# Designing a minibinder against a bacterial GatB/YqeY domain

The target was a bacterial GatB/YqeY domain-containing protein.

Target sequence: MKDKLKSAMKEALKAKDKVRLDTIRSLLSAIQYEEMQQNKDSLSDDAVLAVLKRELKRRKEELDFAKQSGREDLIKELELQIKAVEEFLPEQLDSNTLEKIVAEIVSSQESPSIGSVMKTLKEKYSGQYDARLASELVRKTLQ

Starting binder sequence: SEFSPRDLLLLIAIDPDDETVNEFKKLLRKRGPKNPKVKELKALLDKNDADSKKKARRLARQLYINNEKFKGAEKYWFPDDQ

Modelled complex:
Amino acid sequence: MKDKLKSAMKEALKAKDKVRLDTIRSLLSAIQYEEMQQNKDSLSDDAVLAVLKRELKRRKEELDFAKQSGREDLIKELELQIKAVEEFLPEQLDSNTLEKIVAEIVSSQESPSIGSVMKTLKEKYSGQYDARLASELVRKTLQ
Amino acid sequence: SEFSPRDLLLLIAIDPDDETVNEFKKLLRKRGPKNPKVKELKALLDKNDADSKKKARRLARQLYINNEKFKGAEKYWFPDDQ
């Protein structure tokens, strides 16, 4: 993962793609900060994915606000940033699709628990969902 | 090939590959290392064994993060050519 981001940063610099370069730089910066905070030389692939998903979520929230404010230039820039982050993530599941997947997993297990359902979800759909939303949906479905 | 000092620190912190190290050394030949920690980083990259690369990554991360906290600090580490 980090090697892909590093190569993309070098390509964006050579192509003079400022928005993509700034976005990739910010992703790598966020990873470096997280590694420092955890006192680790390198994050696991799952931890790197978690950092990227946090960065995607933040930009999507900023885009929502920009759309409500009618800031067209900011909307365009944020859409480019989101596209650049998504380049390094698998396709994200919307809440309706995630709910259907959770229901399917619960019905497929003999003794579903929060732990067992979340483990299966991670195995099949790693990086495609918000972990907090998924946890809430699993709890709801198990009631 | 116009990597900024900030970008080179970030790239070294990830992985001091040959291209990145060569660009860093090129920058230092042009500007000279005035900061003791930048001199240490160069020495670690010159040694190039596994332990030295690990220390170089950690030092580069420290320098990079400190530069983010103090906007414009790269002028202190790598002053512009004057």
């Amino acid at each position: 993962m980090k090697d892909k981001l590093k190569s993309a940063m070098k390509e964006a610099l050579k192509a003079k793609d400022k928005v993509r370069l700034d976005t990739i730089r910010s992703l790598l910066s966020a990873i470096q900060y997280e590694e420092m905070q955890q006192n680790k030389d390198s994050l696991s692939d799952d931890a790197v994915l978690a950092v990227l998903k946090r960065e995607l979520k933040r930009r999507k929230e900023e885009l929502d606000f920009a759309k409500q404010s009618g800031r067209e230039d900011l909307i365009k820039e944020l859409e480019l940033q989101i596209k650049a982050v998504e380049e390094f993530l698998p396709e994200q599941l919307d809440s309706n699709t995630l709910e259907k997947i959770v229901a399917e997993i619960v019905s497929s297990q003999e003794s579903p628990s929060i732990g067992s359902v979340m483990k299966t979800l991670k195995e099949k759909y790693s990086g495609q969902y918000d972990a907090r939303l998924a946890s809430e949906l699993v709890r709801k479905t198990l009631q | 090939s116009e990597f900024s000092p900030r970008d080179l620190l970030l790239l070294i912190a990830i992985d001091p590959d040959d291209e990145t190290v060569n660009e860093f050394k090129k920058l230092l030949r042009k500007r000279g290392p005035k900061n003791p920690k930048v001199k240490e980083l160069k020495a670690l990259l010159d040694k190039n064994d596994a332990d030295s690369k690990k220390k170089a990554r950690r030092l580069a991360r420290q320098l990079y993060i400190n530069n983010e906290k103090f906007k414009g600090a790269e002028k202190y580490w790598f002053p512009d050519d004057q």

All structures and effects on binding described here came from computational prediction, not from laboratory tests.

1. Here R57Y was predicted to lower binding sharply compared with the starting sequence, which remained the working design. In the binder's fourth helix, R57 had hydrogen bonded to the backbone of target D41 while sitting near another positive charge, target K2. With tyrosine, the model could not place the binder reliably. A rigid, uncharged ring may fit poorly beside this target loop.

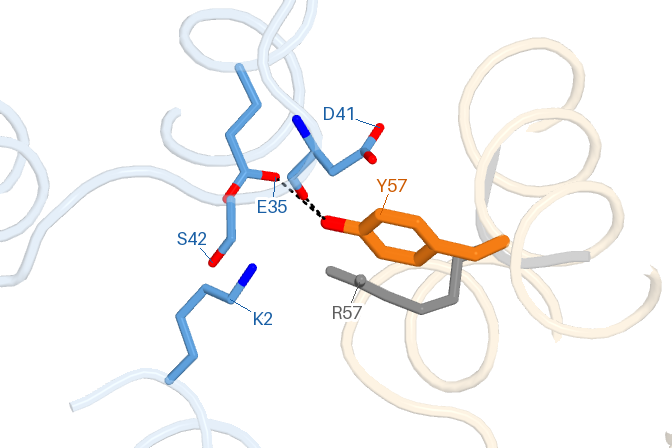
R57Y near target K2, E35, D41 and S42, with the old side chain in gray, the new one in orange and the target's residues in blue. In every panel, a dashed line is a polar contact in that particular model; the text counts only contacts that most of the models share.

2. Taken as a set, F3Y/L11R/A13V/E19L was predicted to bind far less tightly than the working design. Binder F3 had rested against target K10 and L13, and L11 against target K6 and M9. A13 had grazed target Q32, while E19 formed salt bridges with target K10 and K14. No dependable arrangement emerged for the variant. Adding a positive charge and removing a negative one beside so many lysines could have hurt, but no single swap could be blamed.

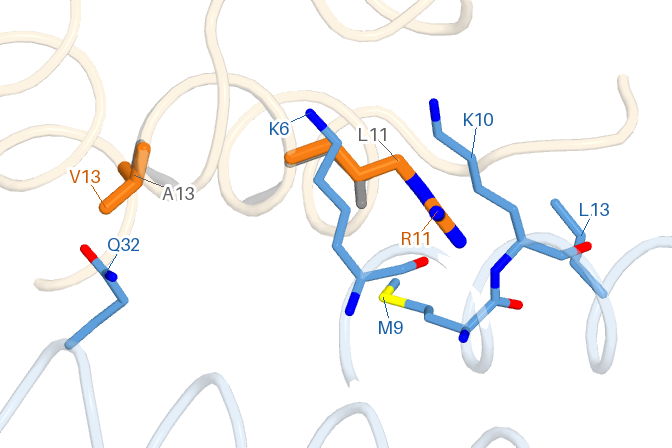
L11R and A13V laid onto the earlier design's pose, with target K6, M9, K10, L13 and Q32.

3. Once D46E was made, the binder was expected to grip the target about as tightly as before. Neither acid had a lasting target contact from this spot in the binder's third helix, so the extra methylene had little to change. The working design kept D46.

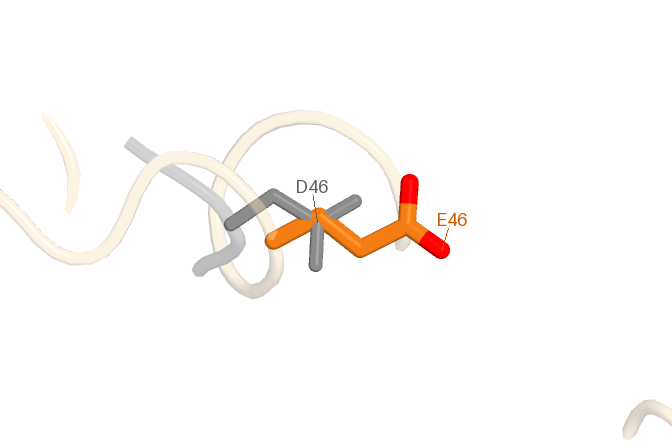
D46E, with no target residue close enough to be drawn.

4. The swaps E2R/L10I/L11I/R57M disfavored binding in the prediction and were dropped. Binder position 2 only brushed target L13 with either side chain. I10 kept leucine's contacts with target M9, R25 and L28 and added a backbone hydrogen bond to Q32, while I11 stayed against target K6 but traded M9 for K10. M57 lost the hydrogen bond to target D41, and binder D15 lost its backbone hydrogen bond to target K6. Isoleucine branches close to the backbone and may have shifted how the first helix sat, though the swaps' separate effects were unknown.

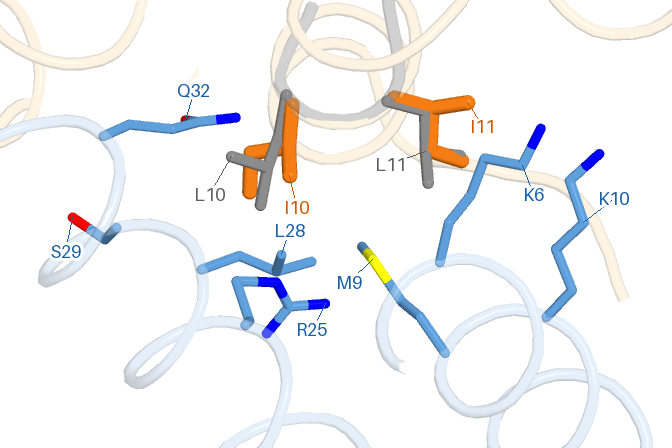
L10I and L11I with target K6, M9, K10, R25, L28 and Q32.

5. The R57K variant was predicted to bind about as well as the working design, which kept its arginine. Lysine made no persistent contact with the target, so the hydrogen bond to the D41 backbone appeared dispensable. That suggested tyrosine's earlier trouble came from its shape or its lack of charge, more than from the missing bond.

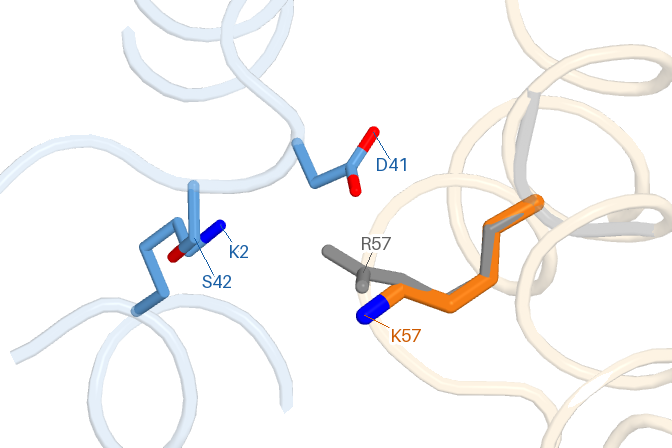
R57K beside target K2, D41 and S42.

6. With F3Y/R6E/L11Q/R58Y, the binder ranked far below the working design in predicted binding. The model gave no trustworthy picture of the complex. In principle, E6 could have relieved the repulsion between binder R6 and target R25. However, Q11 put a polar amide against target M9, Y58 gave up the charge that paired with target D41, and Y3 added a hydroxyl near target K10 and L13. Any of these might have contributed.

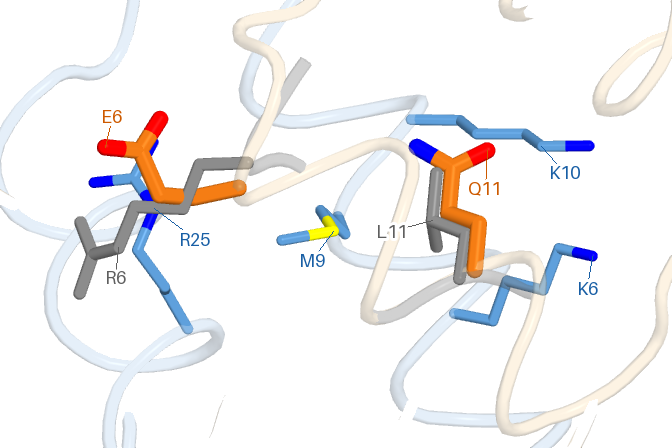
L11Q and R6E with target K6, M9, K10 and R25.

7. Here A13G lowered predicted binding steeply, leaving the binder without a well-defined position on the target. Alanine had made only glancing contact with target Q32, too little to explain such a drop. Glycine makes a backbone more flexible, so it may have loosened the end of the first helix, which also carried L10, L11 and I14.

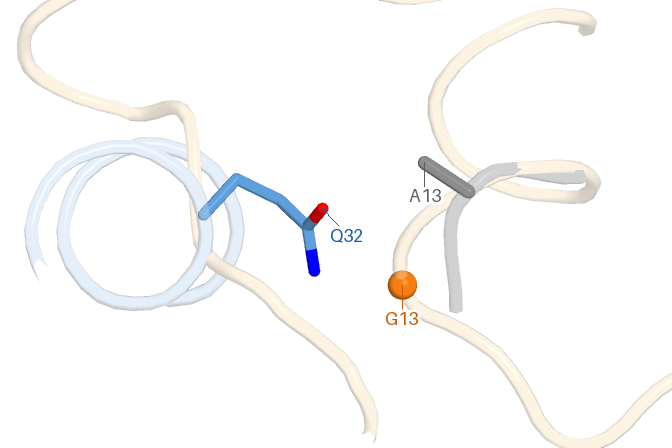
A13G laid onto the earlier design's pose, next to target Q32.

8. Taken alone, R61Y was expected to bind much less tightly than the working design. From the fourth helix, R61 had lain along target Q32, E35 and M36, forming a salt bridge with E35 and a hydrogen bond to the K40 backbone. Tyrosine still touched Q32 and M36 but made neither polar link. Binder R57 picked up a salt bridge to E35, yet R58 lost its own to target D41, Y64 lost its hydrogen bond to target S29, and I65 left target M36. The ring seemed to unsettle the whole helix's fit.

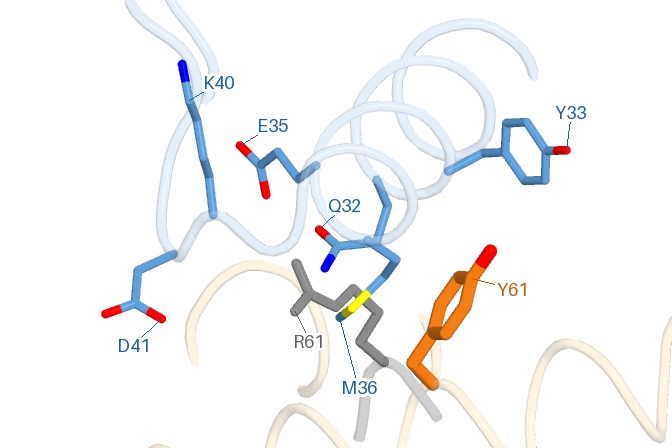
R61Y among target Q32, Y33, E35, M36, K40 and D41.

9. Once R58H was made, the modelled grip stayed about the same, and the swap was not kept. Histidine replaced the salt bridge to target D41 with a hydrogen bond, and binder R57 no longer sat close to target K2. A polar partner for D41 apparently sufficed here, even without a full positive charge.

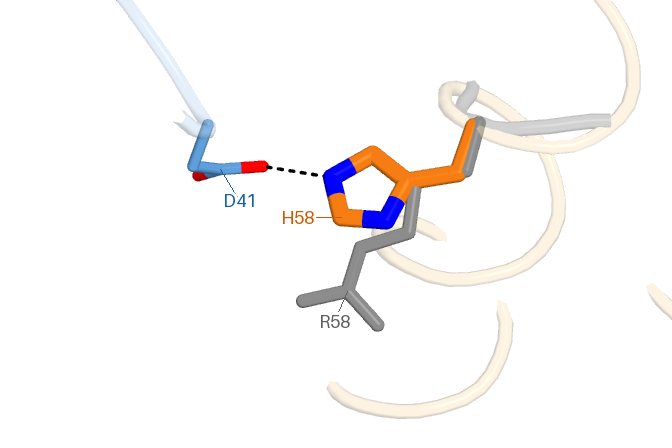
R58H facing target D41.

10. D15S, in the loop after the binder's first helix, favored binding in the prediction and entered the working design. Aspartate had formed a salt bridge with target K6, but it also sat near the negative charge of target D3. Serine removed that repulsion, kept the backbone hydrogen bond to K6 and hydrogen bonded to it through its side chain too. The backbone of binder L11 also gained a bond to K6. A small hydroxyl probably suited this mix of charges better than an acid did.

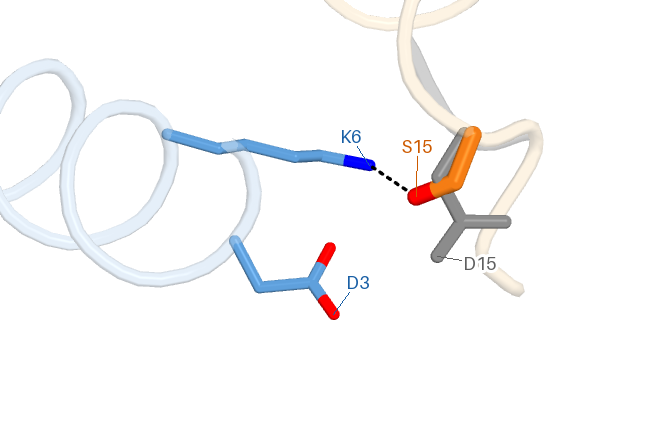
D15S beside target D3 and K6.

11. The L11D variant was predicted to bind far less avidly than the working design, which now carried S15. Leucine had nestled against target K6 and M9, and with aspartate the model found no convincing way to dock the binder. An acid might seem a natural partner for lysine, but this position probably needed a nonpolar surface to cover methionine and the lysine's hydrocarbon stem.

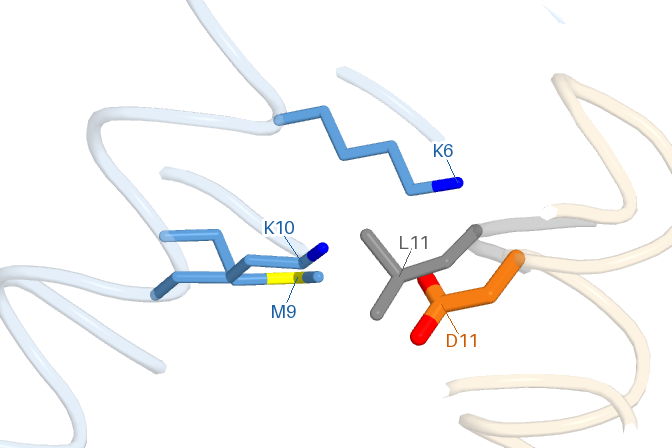
L11D with target K6, M9 and K10.

12. With R61N, the binder fell far below the working design in predicted binding. The short asparagine only skimmed target Q32 and M36, and it lost the links to E35 and the K40 backbone. Together with the tyrosine result, this suggested that the position needed both arginine's flexible reach and its hydrogen-bonding tip.

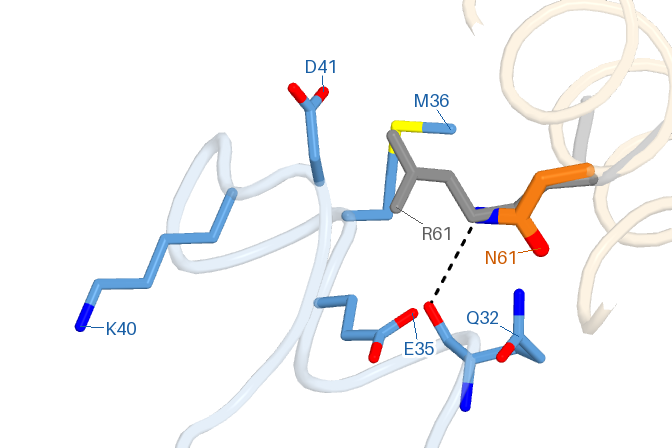
R61N with target Q32, E35, M36, K40 and D41.

13. Here L10R was computed to weaken binding severely, and no reliable complex emerged. Binder L10 had sat against target M9, L28 and R25. Arginine would bring a charge into that largely greasy patch, right beside the positive R25, which likely explained the loss.

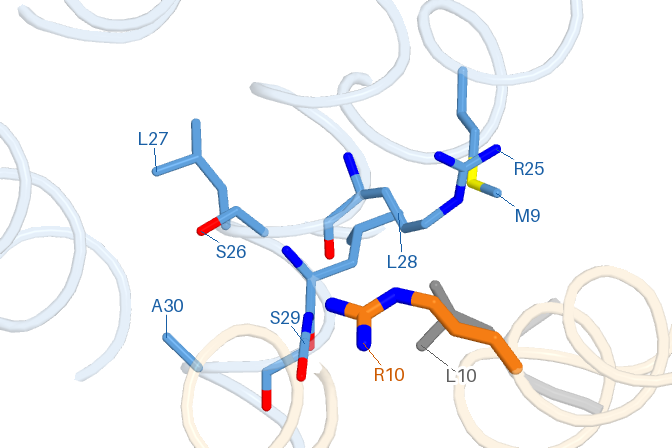
L10R laid onto the earlier design's pose, near target M9, R25, L28 and S29.

14. On its own, I65F was predicted to bind more tightly than the working design, and it was carried forward alongside S15. In the fourth helix, isoleucine had touched target Y33 and M36. Phenylalanine kept both and reached Q32, which binder L10 and A13 now also pressed against. L10 lost contact with target M9, and binder R61 lost its salt bridge to target E35. The broader ring probably filled this surface well enough to outweigh those losses, which also suggested that R61's value went beyond its salt bridge.

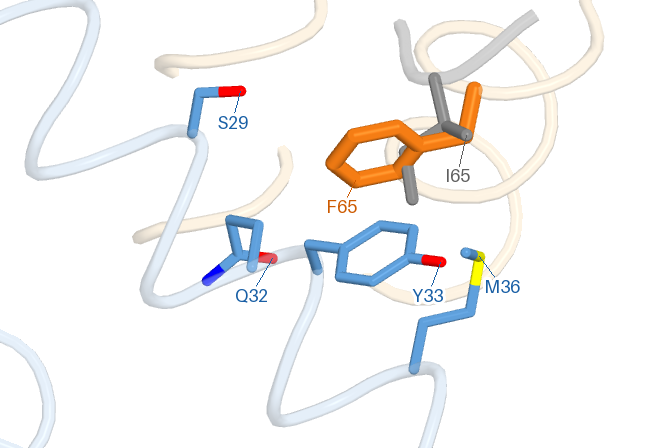
I65F with target S29, Q32, Y33 and M36.

15. Once R6M was made, the expected grip on the target hardly changed. In the starting complex, this first-helix arginine had been near target R25, but by now it had no consistent contact, and methionine made none either. There was apparently little repulsion left to relieve. Binder Y64 lost its hydrogen bond to target S29 at no evident cost, and the working design kept R6.

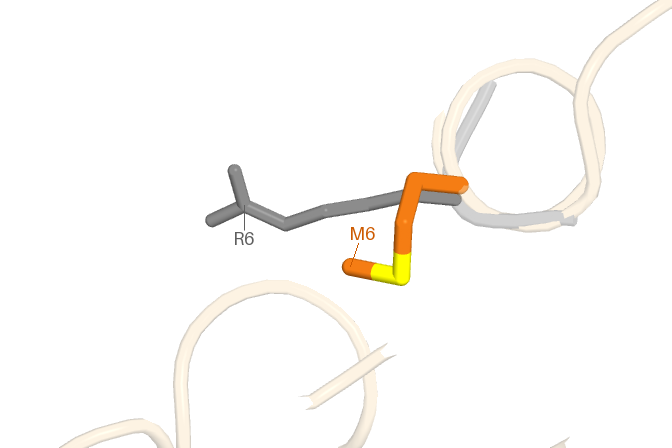
R6M, with no target residue near enough to show.

16. Q62E, in the fourth helix, had a neutral influence on predicted binding and was not adopted. Although it was next in sequence to R61, neither glutamine nor glutamate engaged the target. Binder L10 regained its contact with target M9, without a noticeable benefit.

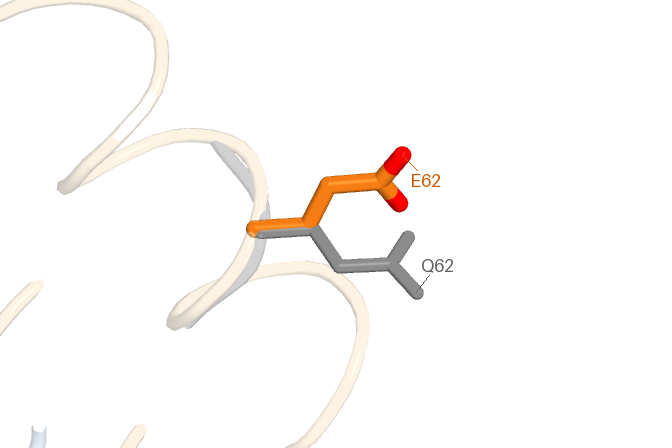
Q62E, shown without target residues because none lies close enough.

17. The D17E variant was expected to bind about as well as the working design, so D17 stayed. From the loop after the binder's first helix, both acids formed salt bridges with target K6 and K10, although binder A13 slipped off target Q32 in the variant. The flexible lysines could presumably accommodate either length.

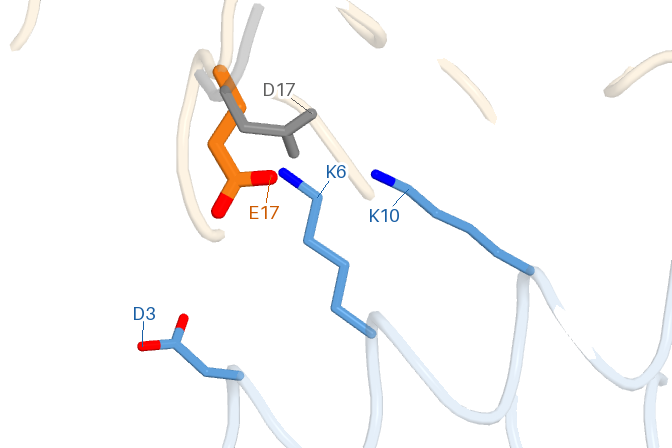
D17E near target D3, K6 and K10.

18. With S15N, the binder ranked alongside the working design in predicted binding, and serine was retained. Asparagine kept the backbone hydrogen bond to target K6 but not the side-chain one, while binder T20 gained a bond to that lysine. Binder L10 and A13 lost contact with target Q32, and L11 with target M9. Since both neutral residues served, serine's earlier gain probably owed more to removing the charge near target D3 than to its hydroxyl.

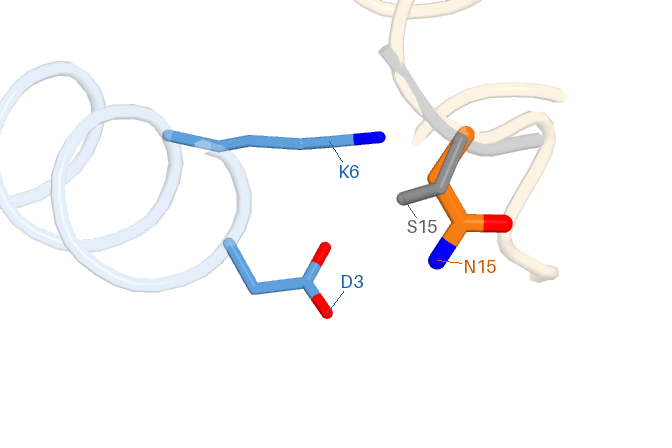
S15N beside target D3 and K6.

19. Here I14V/K30R/A50P/D80P raised predicted binding, and the set joined the working design. Only position 14, at the end of the first helix, touched the target. Isoleucine had by then been lying against target K2, L28 and Q32, and the smaller valine kept K2 and Q32 while exchanging L28 for K6. Binder positions 30, 50 and 80 stayed clear of the target before and after. Valine may have fitted better, or the prolines may have stiffened the binder, but no swap was tested separately.

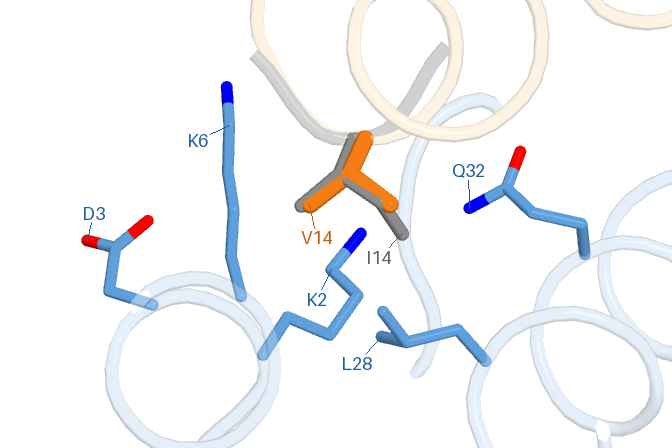
I14V among target K2, D3, K6, L28 and Q32.

The best design overall carried I14V/D15S/K30R/A50P/I65F/D80P. It was predicted to bind far better than the starting design, with a confidently modelled interface.

Final binder sequence: SEFSPRDLLLLIAVSPDDETVNEFKKLLRRRGPKNPKVKELKALLDKNDPDSKKKARRLARQLYFNNEKFKGAEKYWFPPDQ

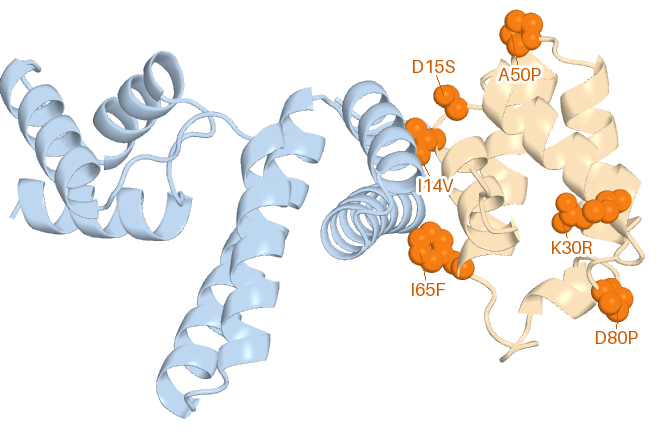
The whole final complex, with the target in pale blue, the binder in pale orange and the side chains that differ from the start as orange spheres.

For this target, the predictions favor a binder that makes its main contacts from two helices. In the first, they favor nonpolar side chains at 10, 11 and 14, covering target K6, M9, R25, L28 and Q32, and alanine over glycine at 13. The following loop does best with a small neutral polar residue at 15, next to target K6 and D3, and accepts either acid at 17 to pair with K6 and K10. Binder F3, D7 and E19 also contact this side of the target, though none was tested alone.

In the fourth helix, the predictions favor arginine at 61, reaching past target Q32 and M36 to the K40 backbone, and phenylalanine at 65 against Q32, Y33 and M36. Beside target D41, position 57 accepts arginine or lysine, and position 58 arginine or histidine. The changes they argue against are arginine at 10, aspartate at 11 or 15, glycine at 13, tyrosine at 57 or 61, and a short side chain such as asparagine at 61.